Point mutations in a minibinder directed at an HPr family phosphocarrier protein

The target is an HPr family phosphocarrier protein from Lachnospiraceae, with the sequence: MKKESIEILAPEGLHARPAGVIVKEAAKFASEIKLAKGAKEVNAKKLISVLSLGAKKGEVVVLTVEGADEDAAFDKIKTLILEAE

The starting design is a minibinder of 93 residues: SSIEIDPDRIRIEVELDGREYEILVTKYDRGRIEAAVSVDDNDFVVDVEDIGDDPEAWRELLRENLDLDEEDEDAIEQIIRMLRAAIEILRAQ

Here is the predicted structure of the unmutated complex.
Amino acid sequence: MKKESIEILAPEGLHARPAGVIVKEAAKFASEIKLAKGAKEVNAKKLISVLSLGAKKGEVVVLTVEGADEDAAFDKIKTLILEAE
Amino acid sequence: SSIEIDPDRIRIEVELDGREYEILVTKYDRGRIEAAVSVDDNDFVVDVEDIGDDPEAWRELLRENLDLDEEDEDAIEQIIRMLRAAIEILRAQ
Repeated sequence: MKKESIEILAPEGLHARPAGVIVKEAAKFASEIKLAKGAKEVNAKKLISVLSLGAKKGEVVVLTVEGADEDAAFDKIKTLILEAE
Repeated sequence: SSIEIDPDRIRIEVELDGREYEILVTKYDRGRIEAAVSVDDNDFVVDVEDIGDDPEAWRELLRENLDLDEEDEDAIEQIIRMLRAAIEILRAQ
């Protein structure tokens, strides 16, 4: 299991474009991929779930990845979150 | 069924004809609004300005992206009403 806090840098947060990219890439991995903000934890493979976090610029999300391909999945999804525009 | 209303977003969960729909409408900086809808394993998100106020464009979008057909017409019309209402609420804030 890999778990890390990541600050959102995207000006409009995890809106449609970065959320769509994250969800599409997350679906390629066998690992379970979760994003959390505060008490709310969602499946990163579901579009409305990711959008529903309401993660805004300057807020922190917790990425949790667990599975056979967790190292690759974690690195990819973390990069997508940090590079979101 | 539930409705969550926040200053910059509205989330609606509703069961129509035995299927669970989720609707999320979010207002971003400078008033840009995005609308997302899901049912079963199908979903989409659009910038509301790209679709406008054309009900036929909304119907086609719902049918194509959510794999809905003529048997789902009542559900489609209810979803459009909920989308319109949510957009109007967020524009007024």

All structures and statements about binding here come from computation, and none from experiment.

The first candidate changes D to W at position 8, in a binder loop where the aspartate only grazes the target's K56. Against the starting design, which serves as the initial reference, the prediction is a loss in affinity. The tryptophan finds no lasting contact with the target. A weak attraction to the lysine may have been given up, or the loop may prefer a small polar residue.

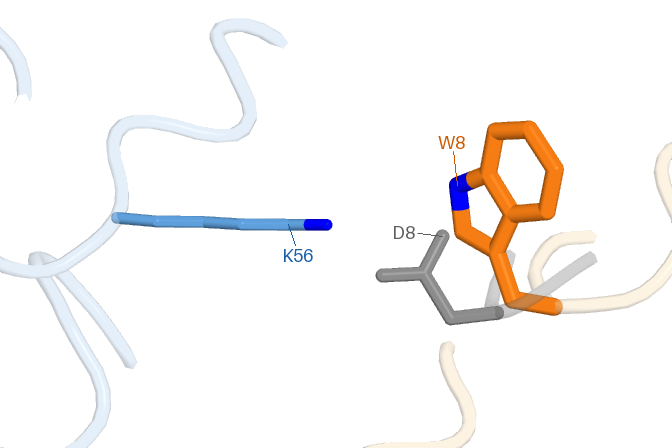
D to W at binder position 8 near the target's K56, with the old side chain in gray, the new one in orange and the target in blue. In every panel, a dashed line is a polar contact in that particular model; a bond that most other predictions lack is treated as absent in the text.

The next mutation is I to Y at position 89, in the binder's second helix, where the isoleucine has no steady contact with the target. The modelled binder appears to bind more tightly, and this candidate becomes the reference. The tyrosine makes no steady contact either, so the contacts do not explain the gain.

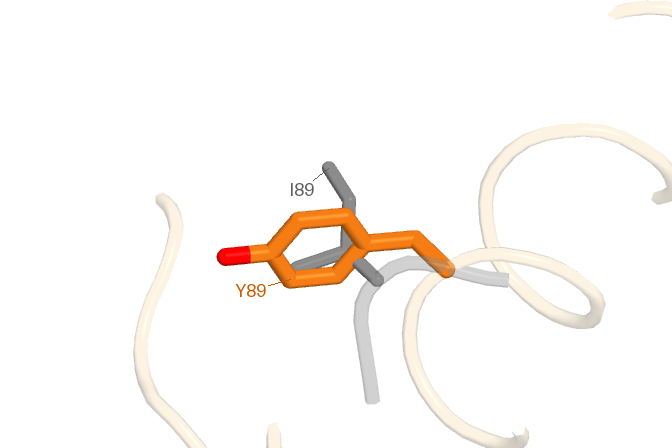
I to Y at binder position 89, with no target residue near enough to draw.

Y to H at position 28 alters a residue of the binder's third strand that rests against the target's E12 and H15. By the prediction, the binder may well bind far less avidly, and the tyrosine is kept. The histidine only brushes H15, and the binder's V45 also loses its packing against the target's L51. The smaller, more polar ring probably cannot cover the surface that tyrosine does.

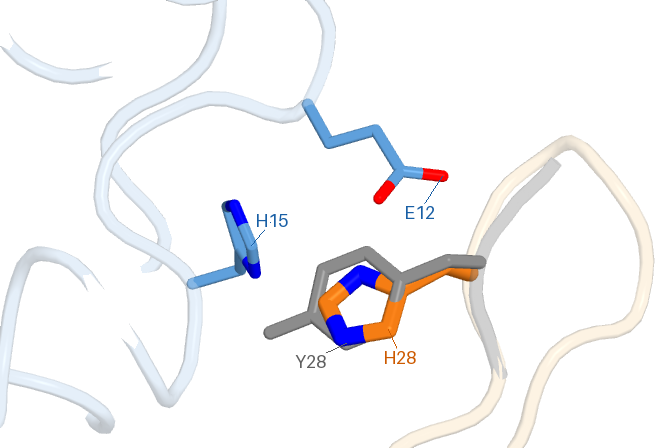
Y to H at binder position 28, with the target's E12 and H15.

In the fourth strand, V to Y at position 37 replaces a valine in marginal contact with the target's I48. Should the binder carry this mutation, its affinity is expected to fall sharply, so the reference stands. No reliable bound arrangement emerges, which leaves the cause uncertain. Since side chains alternate between the faces of a strand, and the binder's A36 and S38 face I48 in the starting design, the large ring may point inward and disturb the fold.

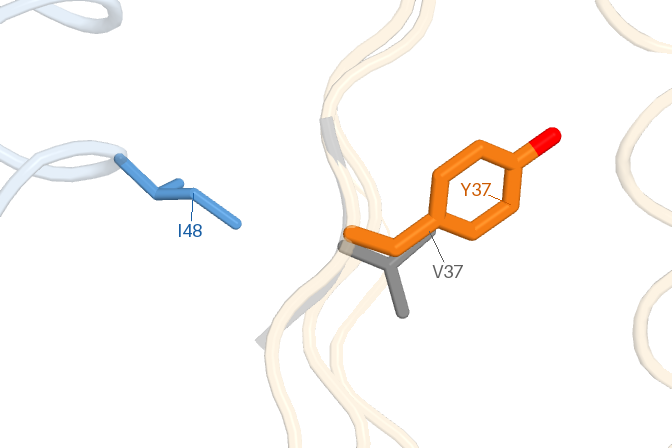
V to Y at binder position 37, with the target's I48.

Another candidate changes E to H at position 22, where the third-strand glutamate lies against the target's I48. Predicted binding holds steady, and the mutation is not adopted. The histidine makes only glancing contact with I48, which suggests that neither close packing nor negative charge is essential here.

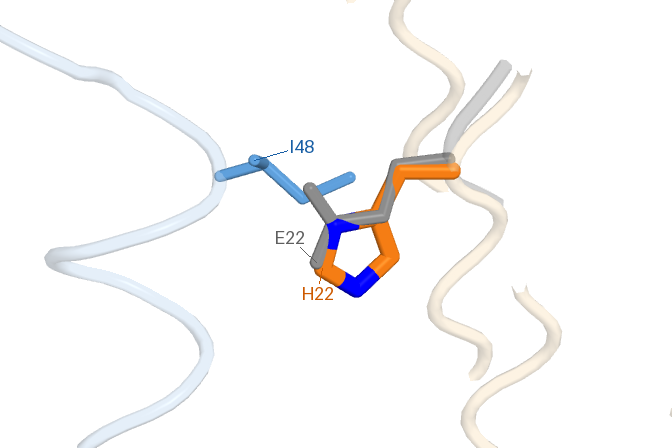
E to H at binder position 22, with the target's I48.

R to D at position 32 reverses the charge of a fourth-strand residue that forms a salt bridge with the target's E12. The computed result is a large loss in affinity, and the arginine stays. The aspartate has no steady partner, and although the binder's R30 takes over the bridge to E12, the binder's E34 loses a hydrogen bond to the target's H15 and its V45 loses contact with the target's L51. A short acidic side chain is likely unwelcome near E12, and the substitute bridge evidently does not compensate.

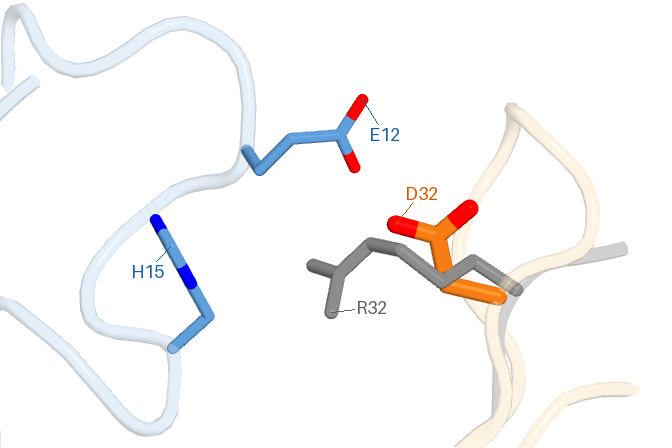
R to D at binder position 32, with the target's E12 and H15.

A to L at position 36 enlarges a fourth-strand residue whose methyl group sits against the target's I48. In the model, the binder appears to bind much less tightly, and the mutation is discarded. The leucine reaches both L47 and I48 of the target, but the binder's L24 loses its contact with I48, and its E34 loses the hydrogen bond to the target's H15. The added bulk plausibly props the two surfaces apart.

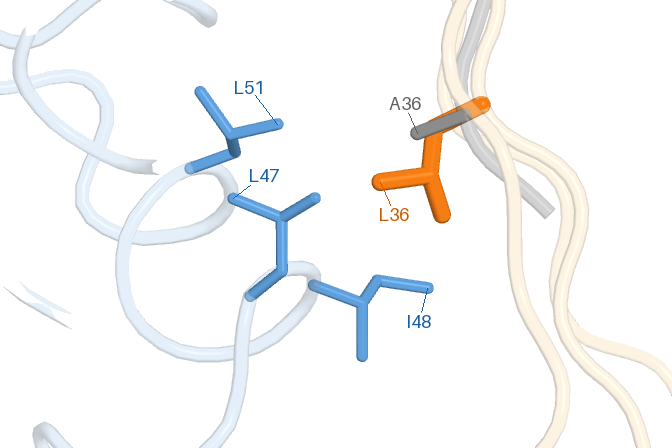
A to L at binder position 36, with the target's L47, I48 and L51.

D to Y at position 8 returns to the loop aspartate that lightly touches the target's K56. The calculation suggests that this binder may well bind less avidly, so the aspartate remains. The tyrosine makes no steady contact, and packing is lost between the binder's E22 and the target's I48, and between the binder's Y28 and the target's E12. Both aromatic replacements fare worse, consistent with a preference for a small or acidic residue in this loop.

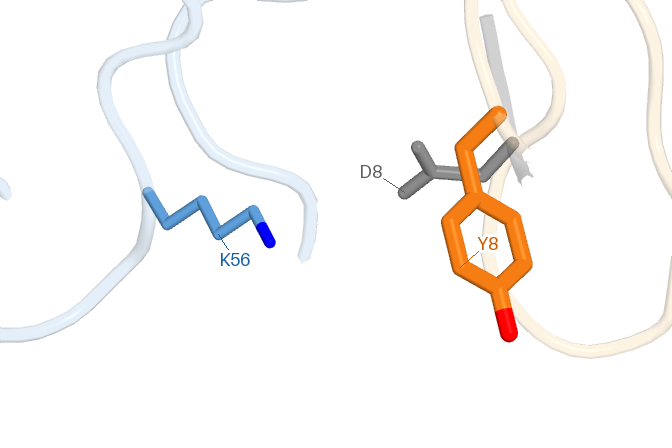
D to Y at binder position 8, with the target's K56.

In the fifth strand, V to W at position 45 replaces a valine that nestles against the target's A16, L47 and L51. Should the binder carry it, affinity is predicted to rise substantially, and this candidate, which retains Y89, becomes the reference. The tryptophan keeps A16 and L47 and exchanges L51 for the target's R17, while the binder's E34 gains packing against the target's H15. The broad indole ring probably buries more of this surface, and such rings are also well suited to lying alongside arginine.

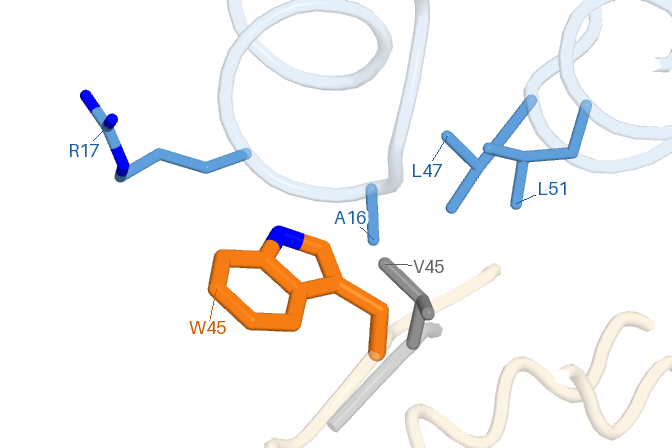
V to W at binder position 45, with the target's A16, R17, L47 and L51.

R to S at position 30 shortens a loop residue that has no steady target contact in the reference. Computed binding is essentially unchanged, and the mutation is not carried forward. The serine forms a hydrogen bond to the target's E12 and the binder's R32 gains one to the target's H15, while the binder's E34 no longer packs against that histidine. These changes may offset one another, or simply be worth little at an exposed edge.

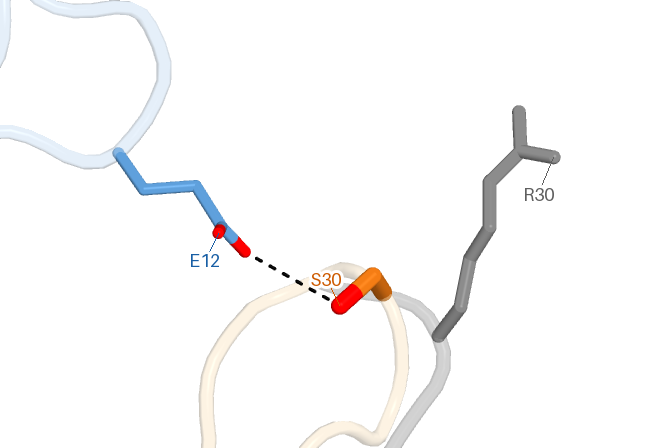
R to S at binder position 30, with the target's E12.

E to R at position 88 reverses a charge in the second helix, at a residue that does not engage the target. Set against the reference, the variant shows no real change in predicted affinity and is left aside. The arginine does not engage the target either, so the charge here seems to matter little.

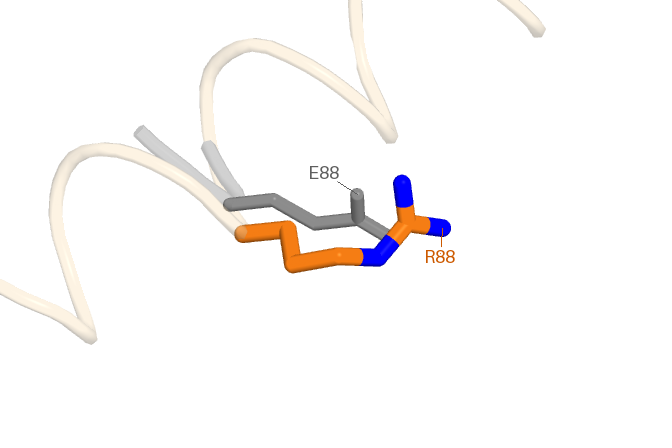
E to R at binder position 88, with no target residue near enough to draw.

The following candidate changes E to L at position 34. This fourth-strand glutamate lies against the target's H15 and A16, forming hydrogen bonds to H15 and to the backbone of A16. With leucine, the modelled binder appears to bind far less tightly, and the glutamate is retained. The binder shifts on the target, bringing the leucine against the target's G20 and L47, while the binder's R9 loses its packing and backbone hydrogen bond with the target's S52. Leucine cannot accept hydrogen bonds, so the shift suggests that those of the glutamate help fix the binder's position.

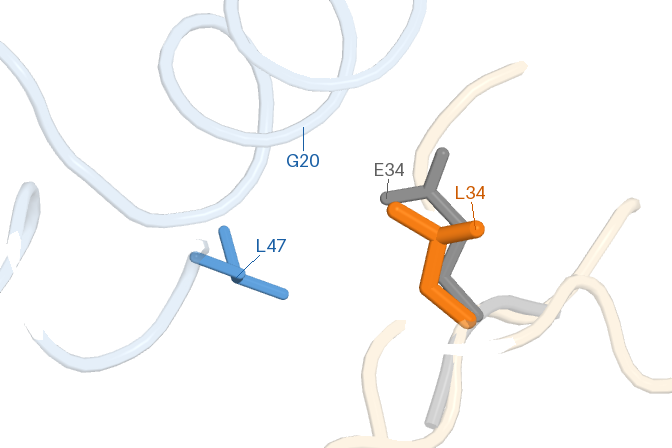
E to L at binder position 34, with the old binder laid onto the new pose and the target's G20 and L47 drawn.

D to E at position 29 lengthens a third-strand residue that just reaches the target's E12. According to the prediction, the binder may well bind much as before, and the reference is unchanged. The glutamate is equally marginal to E12, as might be expected when the charge is conserved and the contact is slight.

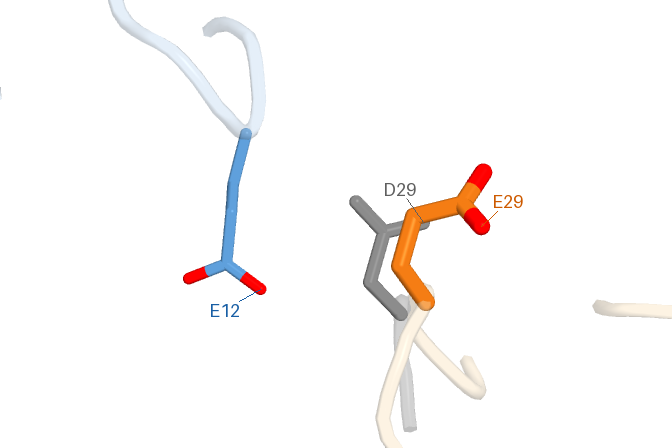
D to E at binder position 29, with the target's E12.

A to V at position 36 makes a modest addition to the alanine that faces the target's I48. Should the binder carry it, its computed affinity will fall steeply, so the mutation is rejected. The valine touches the target's L47, I48 and L51, yet the wider contact brings no benefit. The space seems too tight even for a small branched side chain.

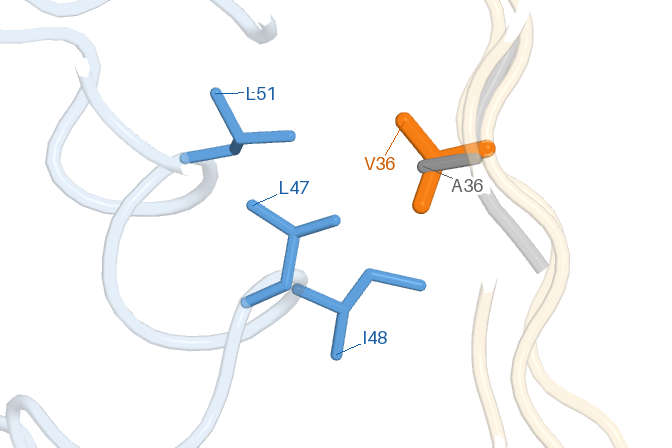
A to V at binder position 36, with the target's L47, I48 and L51.

W to Q at position 45 substitutes a polar side chain for the ring that covers the target's A16, R17 and L47. Predicted binding weakens greatly, and the tryptophan stays. The glutamine keeps only A16, and the binder's A36 loses its packing against the target's I48. Taken with the earlier valine, this suggests that the site rewards a broad, largely nonpolar surface.

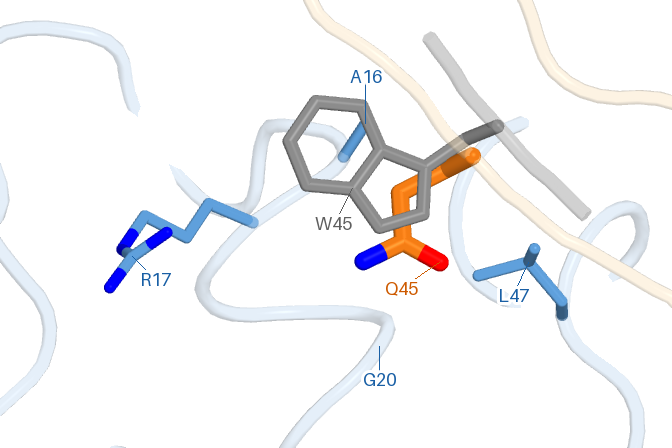
W to Q at binder position 45, with the target's A16, R17, G20 and L47.

A to F at position 36 puts an aromatic ring where the alanine meets the target's I48. The variant gives a large predicted loss in affinity and is not kept. The phenylalanine contacts the target's L47, I48 and L51, and the binder's R32 gains a hydrogen bond to the target's H15. However, the binder's D41 loses its salt bridge to the target's K46, and the binder's D43 and E34 lose their packing against the target's L47 and H15, respectively. Crowding is again the likely cause.

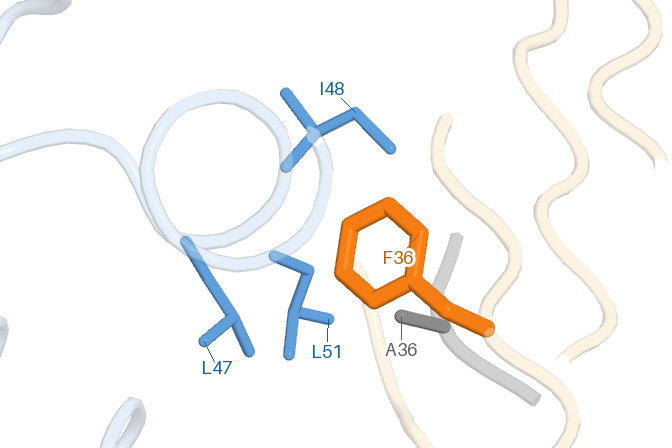
A to F at binder position 36, with the target's L47, I48 and L51.

A to G at position 36 removes the methyl group that rests on the target's I48. The modelled binder appears to bind much less tightly, and the alanine is kept. The bound arrangement cannot be placed with confidence, so any explanation is tentative. Glycine may leave a gap at I48, and its flexibility may also weaken the strand.

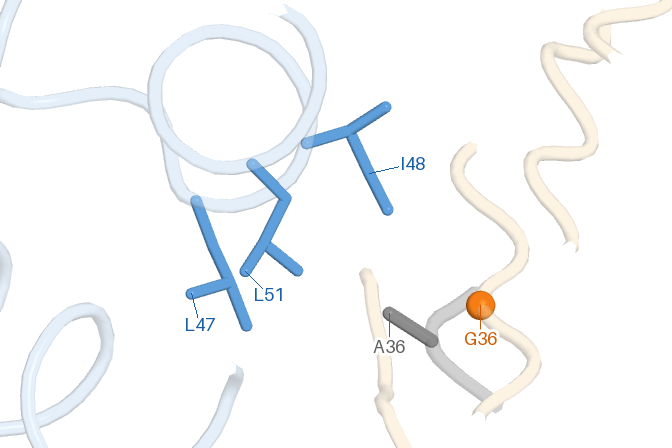
A to G at binder position 36, with the target's L47, I48 and L51.

The best design overall carries I to Y at position 89 and V to W at position 45. It has a confidently modelled interface and is predicted to bind far better than the starting design. Its sequence is: SSIEIDPDRIRIEVELDGREYEILVTKYDRGRIEAAVSVDDNDFWVDVEDIGDDPEAWRELLRENLDLDEEDEDAIEQIIRMLRAAIEYLRAQ

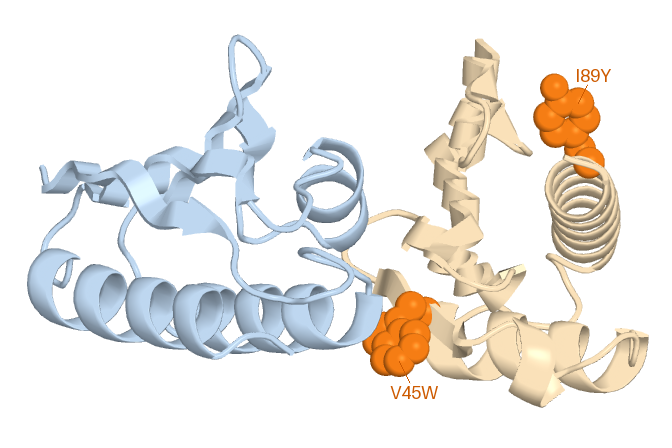
The final complex, with the target in pale blue, the binder in pale orange and the side chains that differ from the start as orange spheres.

For this target, the predictions favor a binder sheet that fits closely over the nonpolar patch of A16, L47, I48 and L51. Binder position 45 is best served by a large aromatic side chain reaching the target's A16, R17 and L47. Position 36 calls for alanine against the target's I48, since both larger residues and glycine fare far worse. Beside this patch, the models favor a hydrogen-bond acceptor, glutamate, at position 34 for the target's H15 and A16 backbone, tyrosine at position 28 over its E12 and H15, and arginine at position 32 opposite E12. The binder's L24 on the target's I48 and L51, its R9 and R11 on S52, and its D41 on K46 also contribute contacts, although no mutation tests them directly.

Binder positions 22, 29, 30 and 88 tolerate the replacements tried, and tyrosine is favored at position 89 for reasons the contacts do not reveal. The predictions argue against aromatic residues at position 8, tyrosine at 37, an acid at 32, a nonpolar residue at 34 and a smaller polar one at 28 or 45. Above all, they discourage adding bulk merely to gain contacts where the surfaces already meet closely.